Nanobody design against a Pseudomonas aeruginosa Hpt domain

A glutamate, set on a helix beside a patch of leucines and a phenylalanine, marks this site on an Hpt domain-containing protein from Pseudomonas aeruginosa. The binder is a 121-residue nanobody. All structures here are computed models, so every effect on binding is a prediction rather than a measurement.

Target sequence: MTPDQMRDASLLELFRLEAEAQTQVLNAGLMALERSPTQADQLEACMRAAHSLKGAARIVGLDAGVRVAHVMEDCLVEAQDGRQC

Starting nanobody: QVQLVESGGGLVQAGGSLRLSCAASGYTDSILAMGWFRQAPGKEREGVAAMTLASGITLYADSVKGRFTISRDKGKNTVYLQMDSLKPEDTATYYCAAIEVDDGGFIIAHWGQGTQVTVSS

A model of the two together, with the target as the first chain:
């Protein structure tokens, strides 16, 4: 079966809730990284949260949220490689 | 591509239970949610249950709330639909869906081939 493009009010609500949840996960993870900037587990968790936030924000049409999540994702990749953003 | 394999359908009497499984394989890293849709003969396909893969947030159709439960395996892209207190109106082909998003913000759904659930009175 091939993929379909669709917009569905129920799925929009689901992803709105997901975006809020992943924002909270990312906020908590970034605060933990302030105390311990080189923890690999915490960097990876923040990466997953940023990726999930970007996808959810795209679905619900929050363009600013997509741009913020993308920038955060790039910074976290740089931090995993030992570089500064 | 994402491949979805459903199992667990069958014939059951009203009031009975079934558990559907859906395993996702292939290019699964961009899947944001998985869920179940159903289609009875002559009717439009309708959403039944869905779950976001990062947060585990669930959504159910009003007609199945309290009777159906969506869940997932840890570490796998396998989701389940536990269907309790089944009614004849639950009779349908049940399809697993994996949900991702394109660059324009449109939802893209990948579908399984479906599994038949028949509830006799």
């Amino acid at each position: 079966m091939t993929p379909d493009q669709m917009r569905d009010a129920s799925l929009l609500e689901l992803f709105r809730l997901e975006a809020e949840a992943q924002t909270q996960v990312l906020n908590a993870g970034l605060m933990a990284l302030e105390r311990s900037p080189t923890q690999a587990d915490q960097l990876e968790a923040c990466m997953r949260a940023a990726h999930s936030l970007k996808g959810a924000a795209r679905i619900v049409g929050l363009d600013a949220g997509v741009r913020v999540a993308h920038v955060m994702e790039d910074c976290l990749v740089e931090a995993q490689d030992g570089r500064q953003c | 591509q994402v491949q979805l394999v459903e199992s667990g359908g069958g014939l059951v009497q009203a009031g009975g239970s079934l558990r559907l499984s859906c395993a996702a394989s292939g290019y699964t890293d961009s899947i944001l949610a998985m869920g179940w849709f159903r289609q009875a003969p002559g009717k439009e396909r309708e959403g039944v249950a869905a779950m976001t893969l990062a947060s585990g947030i669930t959504l159910y159709a009003d007609s199945v709330k309290g009777r159906f439960t969506i869940s997932r395996d840890k570490g796998k892209n396998t989701v389940y639909l536990q269907m309790d207190s089944l009614k004849p109106e639950d009779t349908a082909t049940y399809y697993c869906a994996a949900i991702e998003v394109d660059d324009g913000g449109f939802i893209i759904a990948h579908w399984g081939q479906g599994t038949q659930v028949t509830v006799s009175s």

Numbering is sequential along each chain, with no antibody scheme. Initially, CDR1 rests on the target's Phe15 and Gly55, and CDR2 meets Glu18 and the leucine patch. CDR3 runs from around Ile59 to the target's N-terminus. Each variant changes the baseline, the best design so far, and is compared with it.

Variant 1. Changing threonine 52 to arginine and serine 55 to tryptophan, both in CDR2, sends computed binding sharply down. In the baseline, both small residues hydrogen-bond to the target's Glu18, and Ser55 also bonds to Gln22. The variant has no reliable pose, perhaps because the replacements are too bulky.

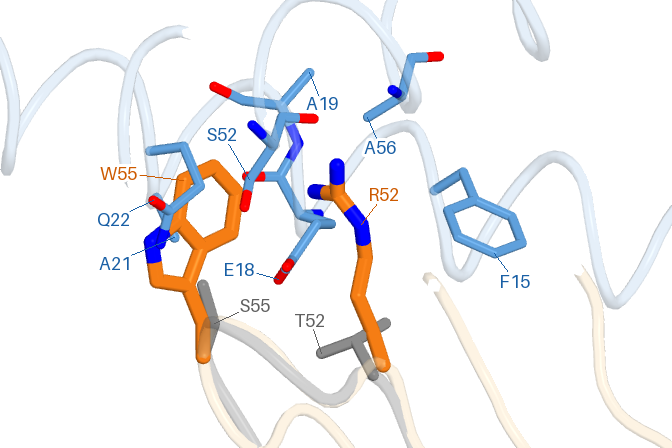
Arg52 and Trp55 overlaid on the baseline pose near Glu18 and Gln22, with old side chains gray, new ones orange and target residues blue. In every panel, a dashed line is a polar contact in that particular model; some don't hold up in repeat predictions, and the text doesn't count them.

Variant 2. With threonine 52 to arginine and aspartate 102 to alanine (CDR3), the nanobody is expected to be a far weaker binder. Alanine cannot keep Asp102's side-chain chemistry, and no dependable pose preserves that residue's bond to the target's Gln5. Arginine might seem a natural partner for Glu18, but may not fit where threonine sits.

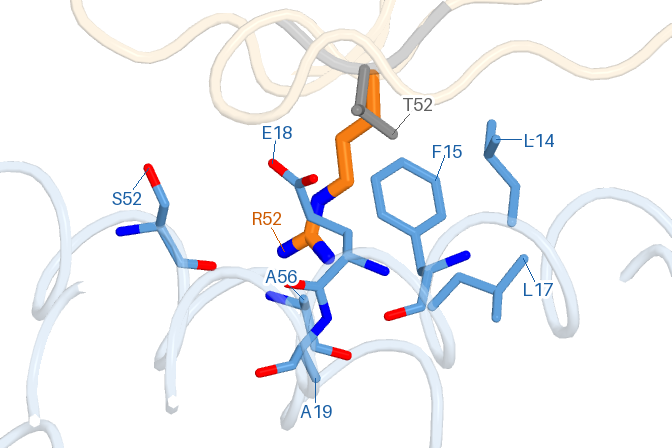
Arg52 overlaid on the baseline pose near the target's Leu14, Phe15 and Glu18.

Variant 3. Leucine 32 to proline in CDR1, with serine 55 to asparagine, lowers computed binding greatly. Leu32 lies against the target's Phe15 and Gly55, and proline could distort its loop. Asparagine is polar but longer than serine. The complex is too uncertain to show which matters.

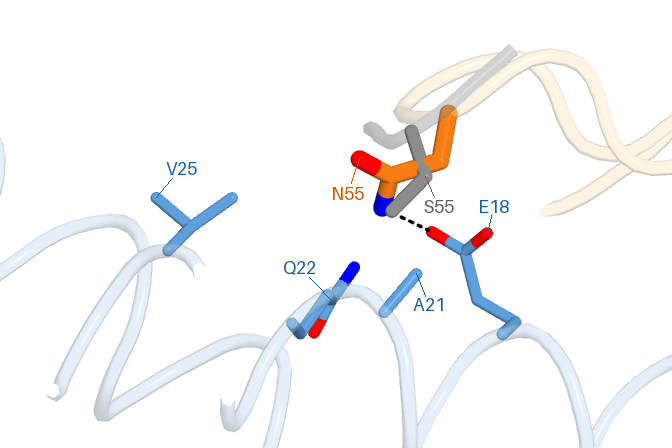
Serine 55 to asparagine, near the target's Glu18 and Gln22.

Variant 4. Leucine 32 to tyrosine and phenylalanine 106 to tyrosine (CDR3) leave computed binding about level, and the baseline stays. Tyr32 keeps the leucine's contacts and adds packing and a hydrogen bond with the target's His51. Tyr106 gives up the phenylalanine's hold on Gln5 and Arg7, so gains and losses may cancel.

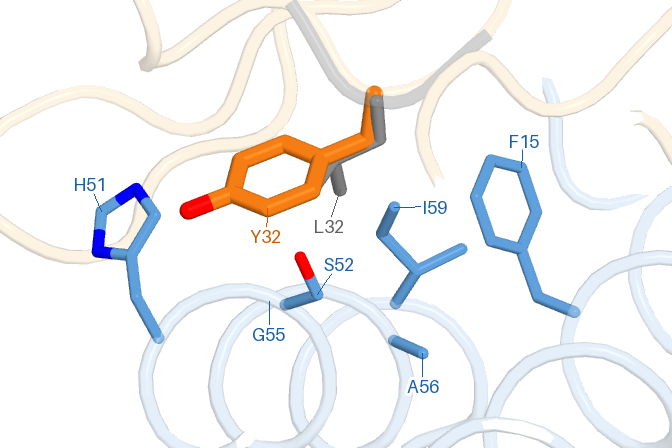
Leucine 32 to tyrosine, near the target's Phe15, His51 and Gly55.

Variant 5. Serine 30 to glycine and leucine 32 to isoleucine, both in CDR1, give what is expected to be a stronger binder. Ile32 still covers the target's Phe15 and Gly55. Gly30 makes a backbone hydrogen bond to His51, where serine had no lasting contact. The pose shifts, and the binder's Val101 trades Ile59 for His51. Glycine's flexibility may permit this, though neither change is tested alone. Both enter the baseline.

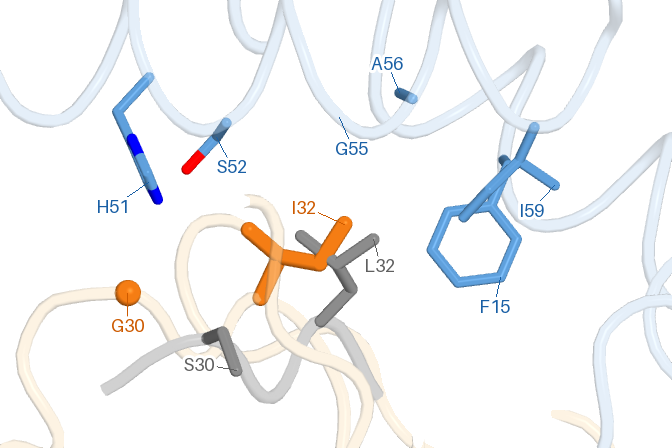
Gly30 and Ile32, with the target's Phe15, His51 and Gly55.

Variant 6. Computed binding falls steeply with threonine 52 to valine alone. Valine has nearly the same shape but lacks a hydroxyl, and no credible pose remains. Threonine's hydrogen bond to the target's Glu18 therefore seems essential, as valine would leave that carboxylate facing a nonpolar group.

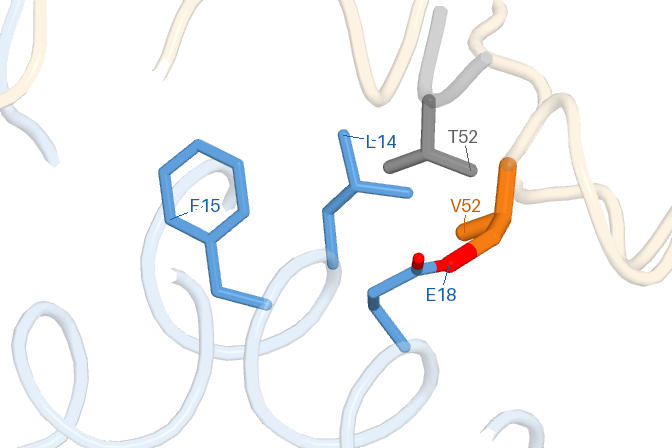
Threonine 52 to valine, beside the target's Leu14, Phe15 and Glu18.

Variant 7. Aspartate 29 to tyrosine (CDR1) with valine 101 to lysine (CDR3) is expected to make a much weaker binder. Asp29 only grazes the target's His51, while Val101 nestles against His51, Lys54 and Gly55. A long, positive side chain could crowd this spot and repel Lys54, but there is no trustworthy pose to confirm it.

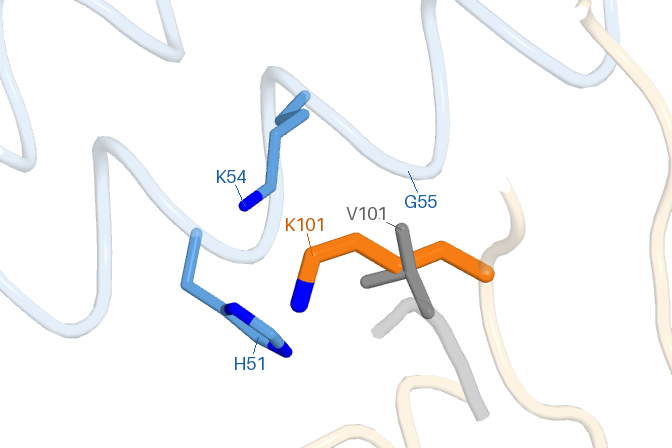
Lys101 overlaid on the baseline pose near the target's His51, Lys54 and Gly55.

Variant 8. On changing aspartate 103 to tyrosine in CDR3, computed binding goes up. The backbone hydrogen bonds to the target's Lys54 and His70 persist, while the new ring lies against His70 and the residue gains a hydrogen bond to Asp74. Tyrosine probably suits this spot by offering both a flat surface and a donor for the acid. It joins the baseline.

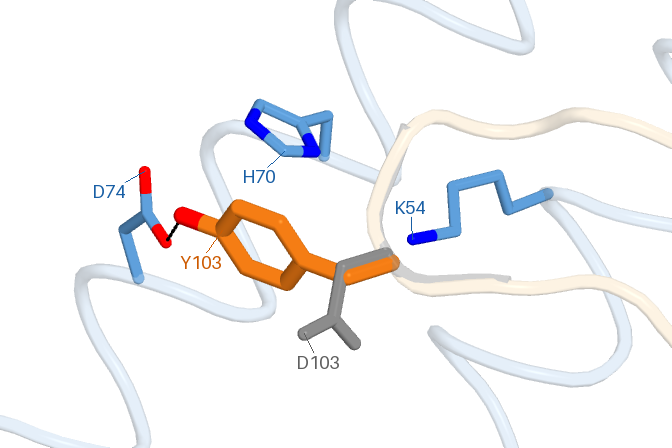
Aspartate 103 to tyrosine, with the target's Lys54, His70 and Asp74.

Variant 9. Serine 55 to aspartate and threonine 58 to glycine, both in CDR2, bring a large drop in computed binding. The model finds no convincing pose. Aspartate would put a negative charge beside the target's Glu18. Thr58 only brushes Leu14, but glycine there might loosen the loop.

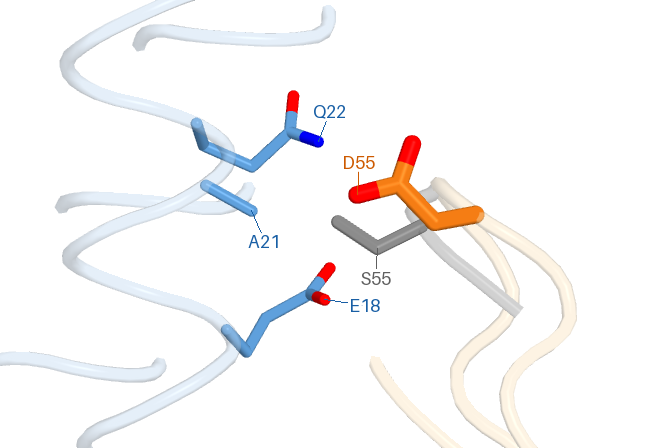
Asp55 overlaid on the baseline pose near the target's Glu18, Ala21 and Gln22.

Variant 10. Isoleucine 99 to valine and tyrosine 103 to serine, both in CDR3, yield a far weaker predicted binder. Val99 loses the isoleucine's contact with the target's Met1. Ser103 hardly reaches Lys54 or His70 and has no bond to Asp74, suggesting that a hydroxyl on so short a side chain is not enough.

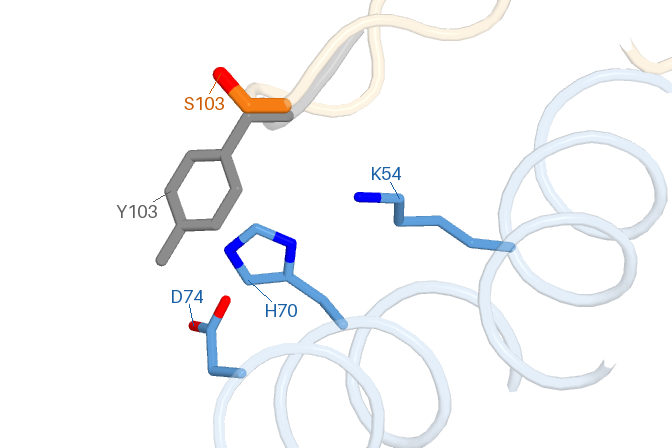
Tyrosine 103 to serine, near the target's Lys54, His70 and Asp74.

Variant 11. When CDR1 takes glycine 30 to arginine and alanine 33 to proline, computed binding goes down heavily. The original residues bond to the target's His51 and touch Phe15, respectively. Both replacements restrict the backbone, which may explain why no pose is well defined.

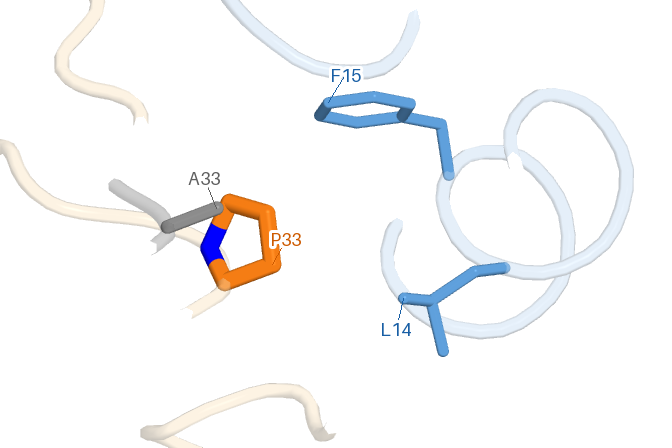
Alanine 33 to proline, beside the target's Leu14 and Phe15.

Variant 12. A much weaker binder is expected from glycine 30 to lysine with glycine 104 to lysine (CDR3). Lys30 loses the backbone bond to the target's His51, and Lys104 finds no stable partner. The neighboring Tyr103 also loses its ring packing and Asp74 bond. Added positive charge near the target's Lys54 and Arg58 may displace the loop.

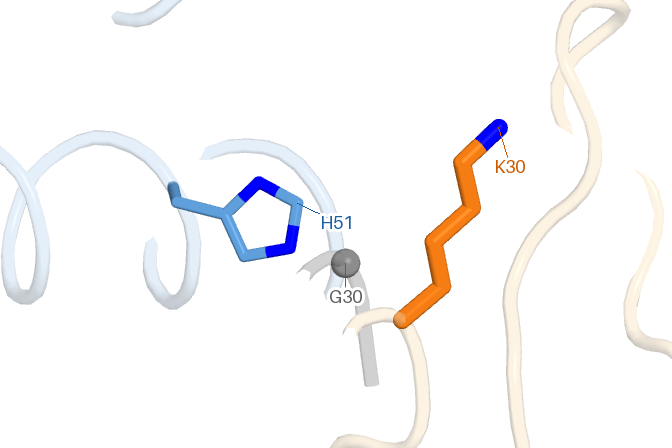
Glycine 30 to lysine, near the target's His51.

Variant 13. Isoleucine 57 to leucine (CDR2) and valine 101 to leucine lower computed binding. Leu57 keeps the target's Leu17 and exchanges Leu14 for Glu18. Leu101 still packs around His51 but drops the backbone bond to it, and Tyr103 loses its Asp74 bond and His70 packing. The longer side chain at 101 may push CDR3 out of place.

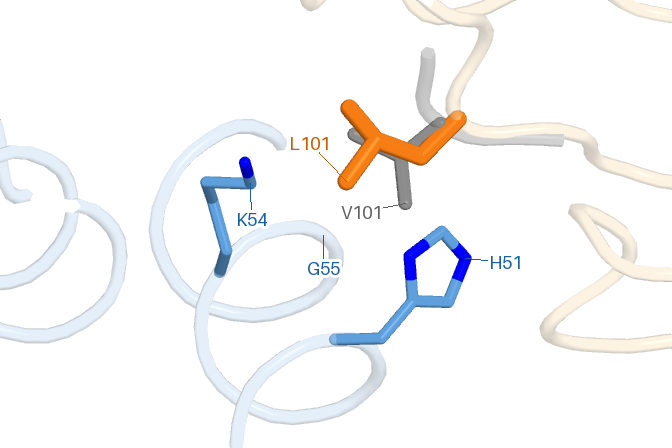
Valine 101 to leucine, with the target's His51, Lys54 and Gly55.

Variant 14. With aspartate 29 to glutamate and tyrosine 103 to serine, the design is expected to be a weaker binder. Position 29 stays on the fringe of the target's His51, while Ser103 again surrenders the tyrosine's contacts. That loss is the likelier cause. The steeper fall in variant 10 hints that shortening Ile99 has its own cost.

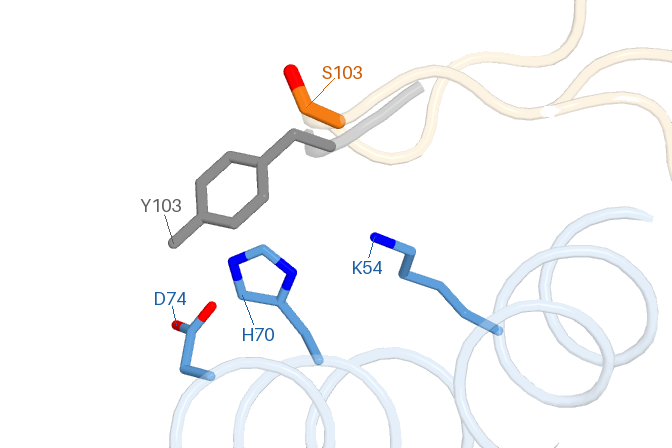
Serine replacing Tyr103, alongside the target's Lys54, His70 and Asp74.

Variant 15. Pairing isoleucine 57 to leucine with leucine 59 to serine in CDR2 raises computed binding. Leu57 again rests on the target's Leu17 and Glu18. Ser59 replaces packing on Ser10 with a hydrogen bond and still touches Leu14, while the binder's Thr52 gains contact with Phe15. A small polar residue may let CDR2 settle closer, though the credit cannot be divided. Both changes are carried forward.

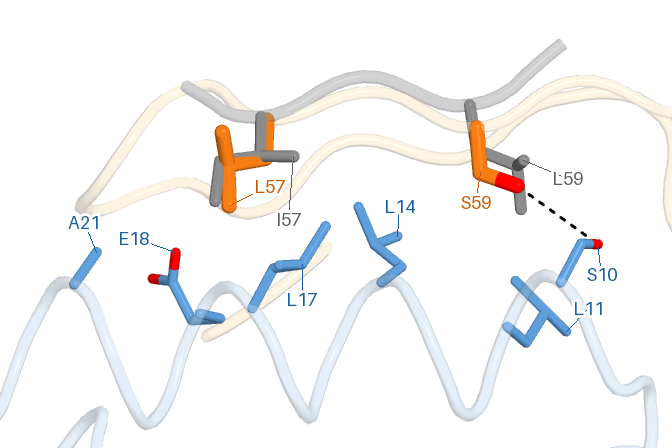
Leu57 and Ser59, with the target's Ser10, Leu14, Leu17 and Glu18.

Variant 16. Threonine 52 to asparagine plus tyrosine 103 to arginine cuts computed binding severely. Both replacements could in principle bond to the nearby target acids, Glu18 and Asp74, yet no reliable pose emerges. Shape probably matters as well as polarity at one or both positions.

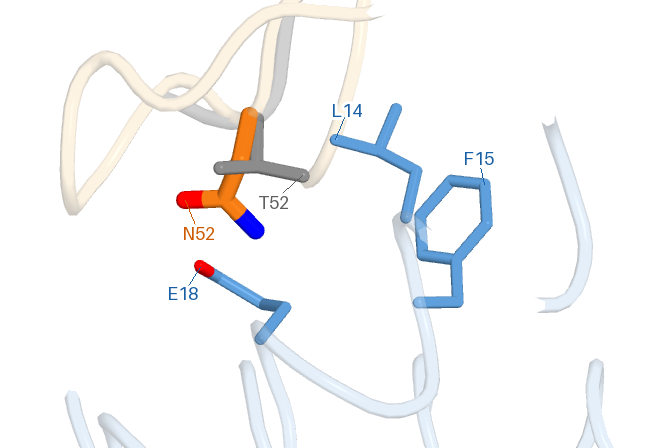
Asn52 overlaid on the baseline pose near the target's Leu14, Phe15 and Glu18.

Variant 17. Returning leucine 57 to isoleucine and changing isoleucine 107 to histidine (CDR3) is expected to make a far weaker binder. Ile57 goes back to the target's Leu14 and Leu17. His107 still touches Arg58 and Ile59, and swaps packing on Gly55 for a bond to its backbone. A polar ring may suit this spot poorly, but the contacts do not explain so large a loss.

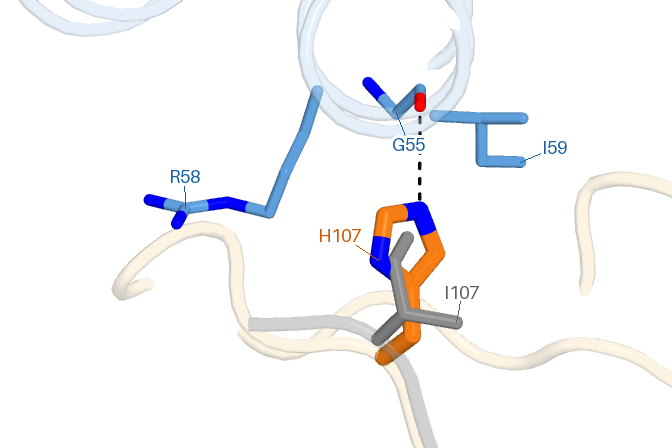
Isoleucine 107 to histidine, with the target's Gly55, Arg58 and Ile59.

Variant 18. Computed binding goes far down with serine 55 to phenylalanine and leucine 57 to tyrosine. The rings spread over more of the target helix, with Phe55 reaching Ala21 and Val25. However, the serine's bonds to Glu18 and Gln22 vanish, as does Gly30's bond to His51. Extra packing apparently cannot replace them.

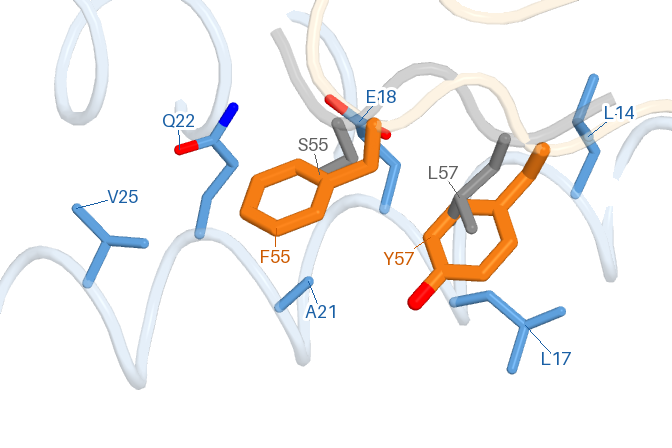
Phe55 and Tyr57, near the target's Leu17, Glu18, Gln22 and Val25.

Variant 19. Leucine 57 to lysine and tyrosine 103 to glutamate give a weaker predicted binder. Lys57 merely skims the target's Leu17 and Glu18. Glu103 keeps the backbone bonds but lacks the ring packing and Asp74 bond, and may repel that acid. The baseline stands.

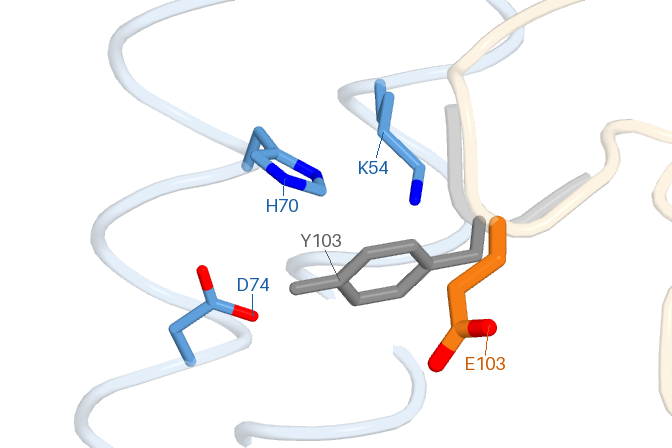
Tyrosine 103 to glutamate, with the target's Lys54, His70 and Asp74.

The best design is variant 15, which differs from the start at Gly30, Ile32, Leu57, Ser59 and Tyr103. It is expected to be a much stronger binder than the starting nanobody, and its interface is modeled with confidence.

Final nanobody: QVQLVESGGGLVQAGGSLRLSCAASGYTDGIIAMGWFRQAPGKEREGVAAMTLASGLTSYADSVKGRFTISRDKGKNTVYLQMDSLKPEDTATYYCAAIEVDYGGFIIAHWGQGTQVTVSS

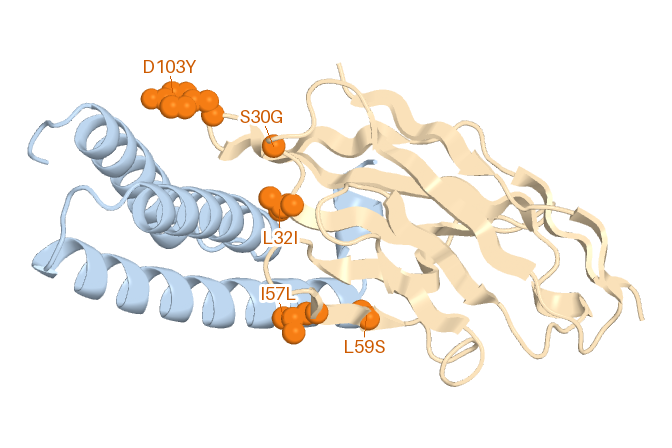
The final complex, with the target pale blue, the binder pale orange and the changed side chains as orange spheres.

The predictions favor small hydroxyl side chains facing the target's Glu18 and Gln22, supplied by Thr52 and Ser55. The clearest evidence is at 52, where removing the hydroxyl alone is very costly. Further along that helix, they favor leucine at 57 over Leu17, together with serine at 59 beside Ser10.

Around the target's His51, Gly55 and Ile59, the models prefer a flexible Gly30 and compact nonpolar residues: Ile32, Val101 and Ile107. Tyrosine at 103 is the best-supported addition, packing on His70 and bonding to Asp74.

The predictions argue against bulk or charge at 52 and 55, proline in CDR1, and positive residues near the target's Lys54 and Arg58. These cautions come from paired changes, so each is less certain individually.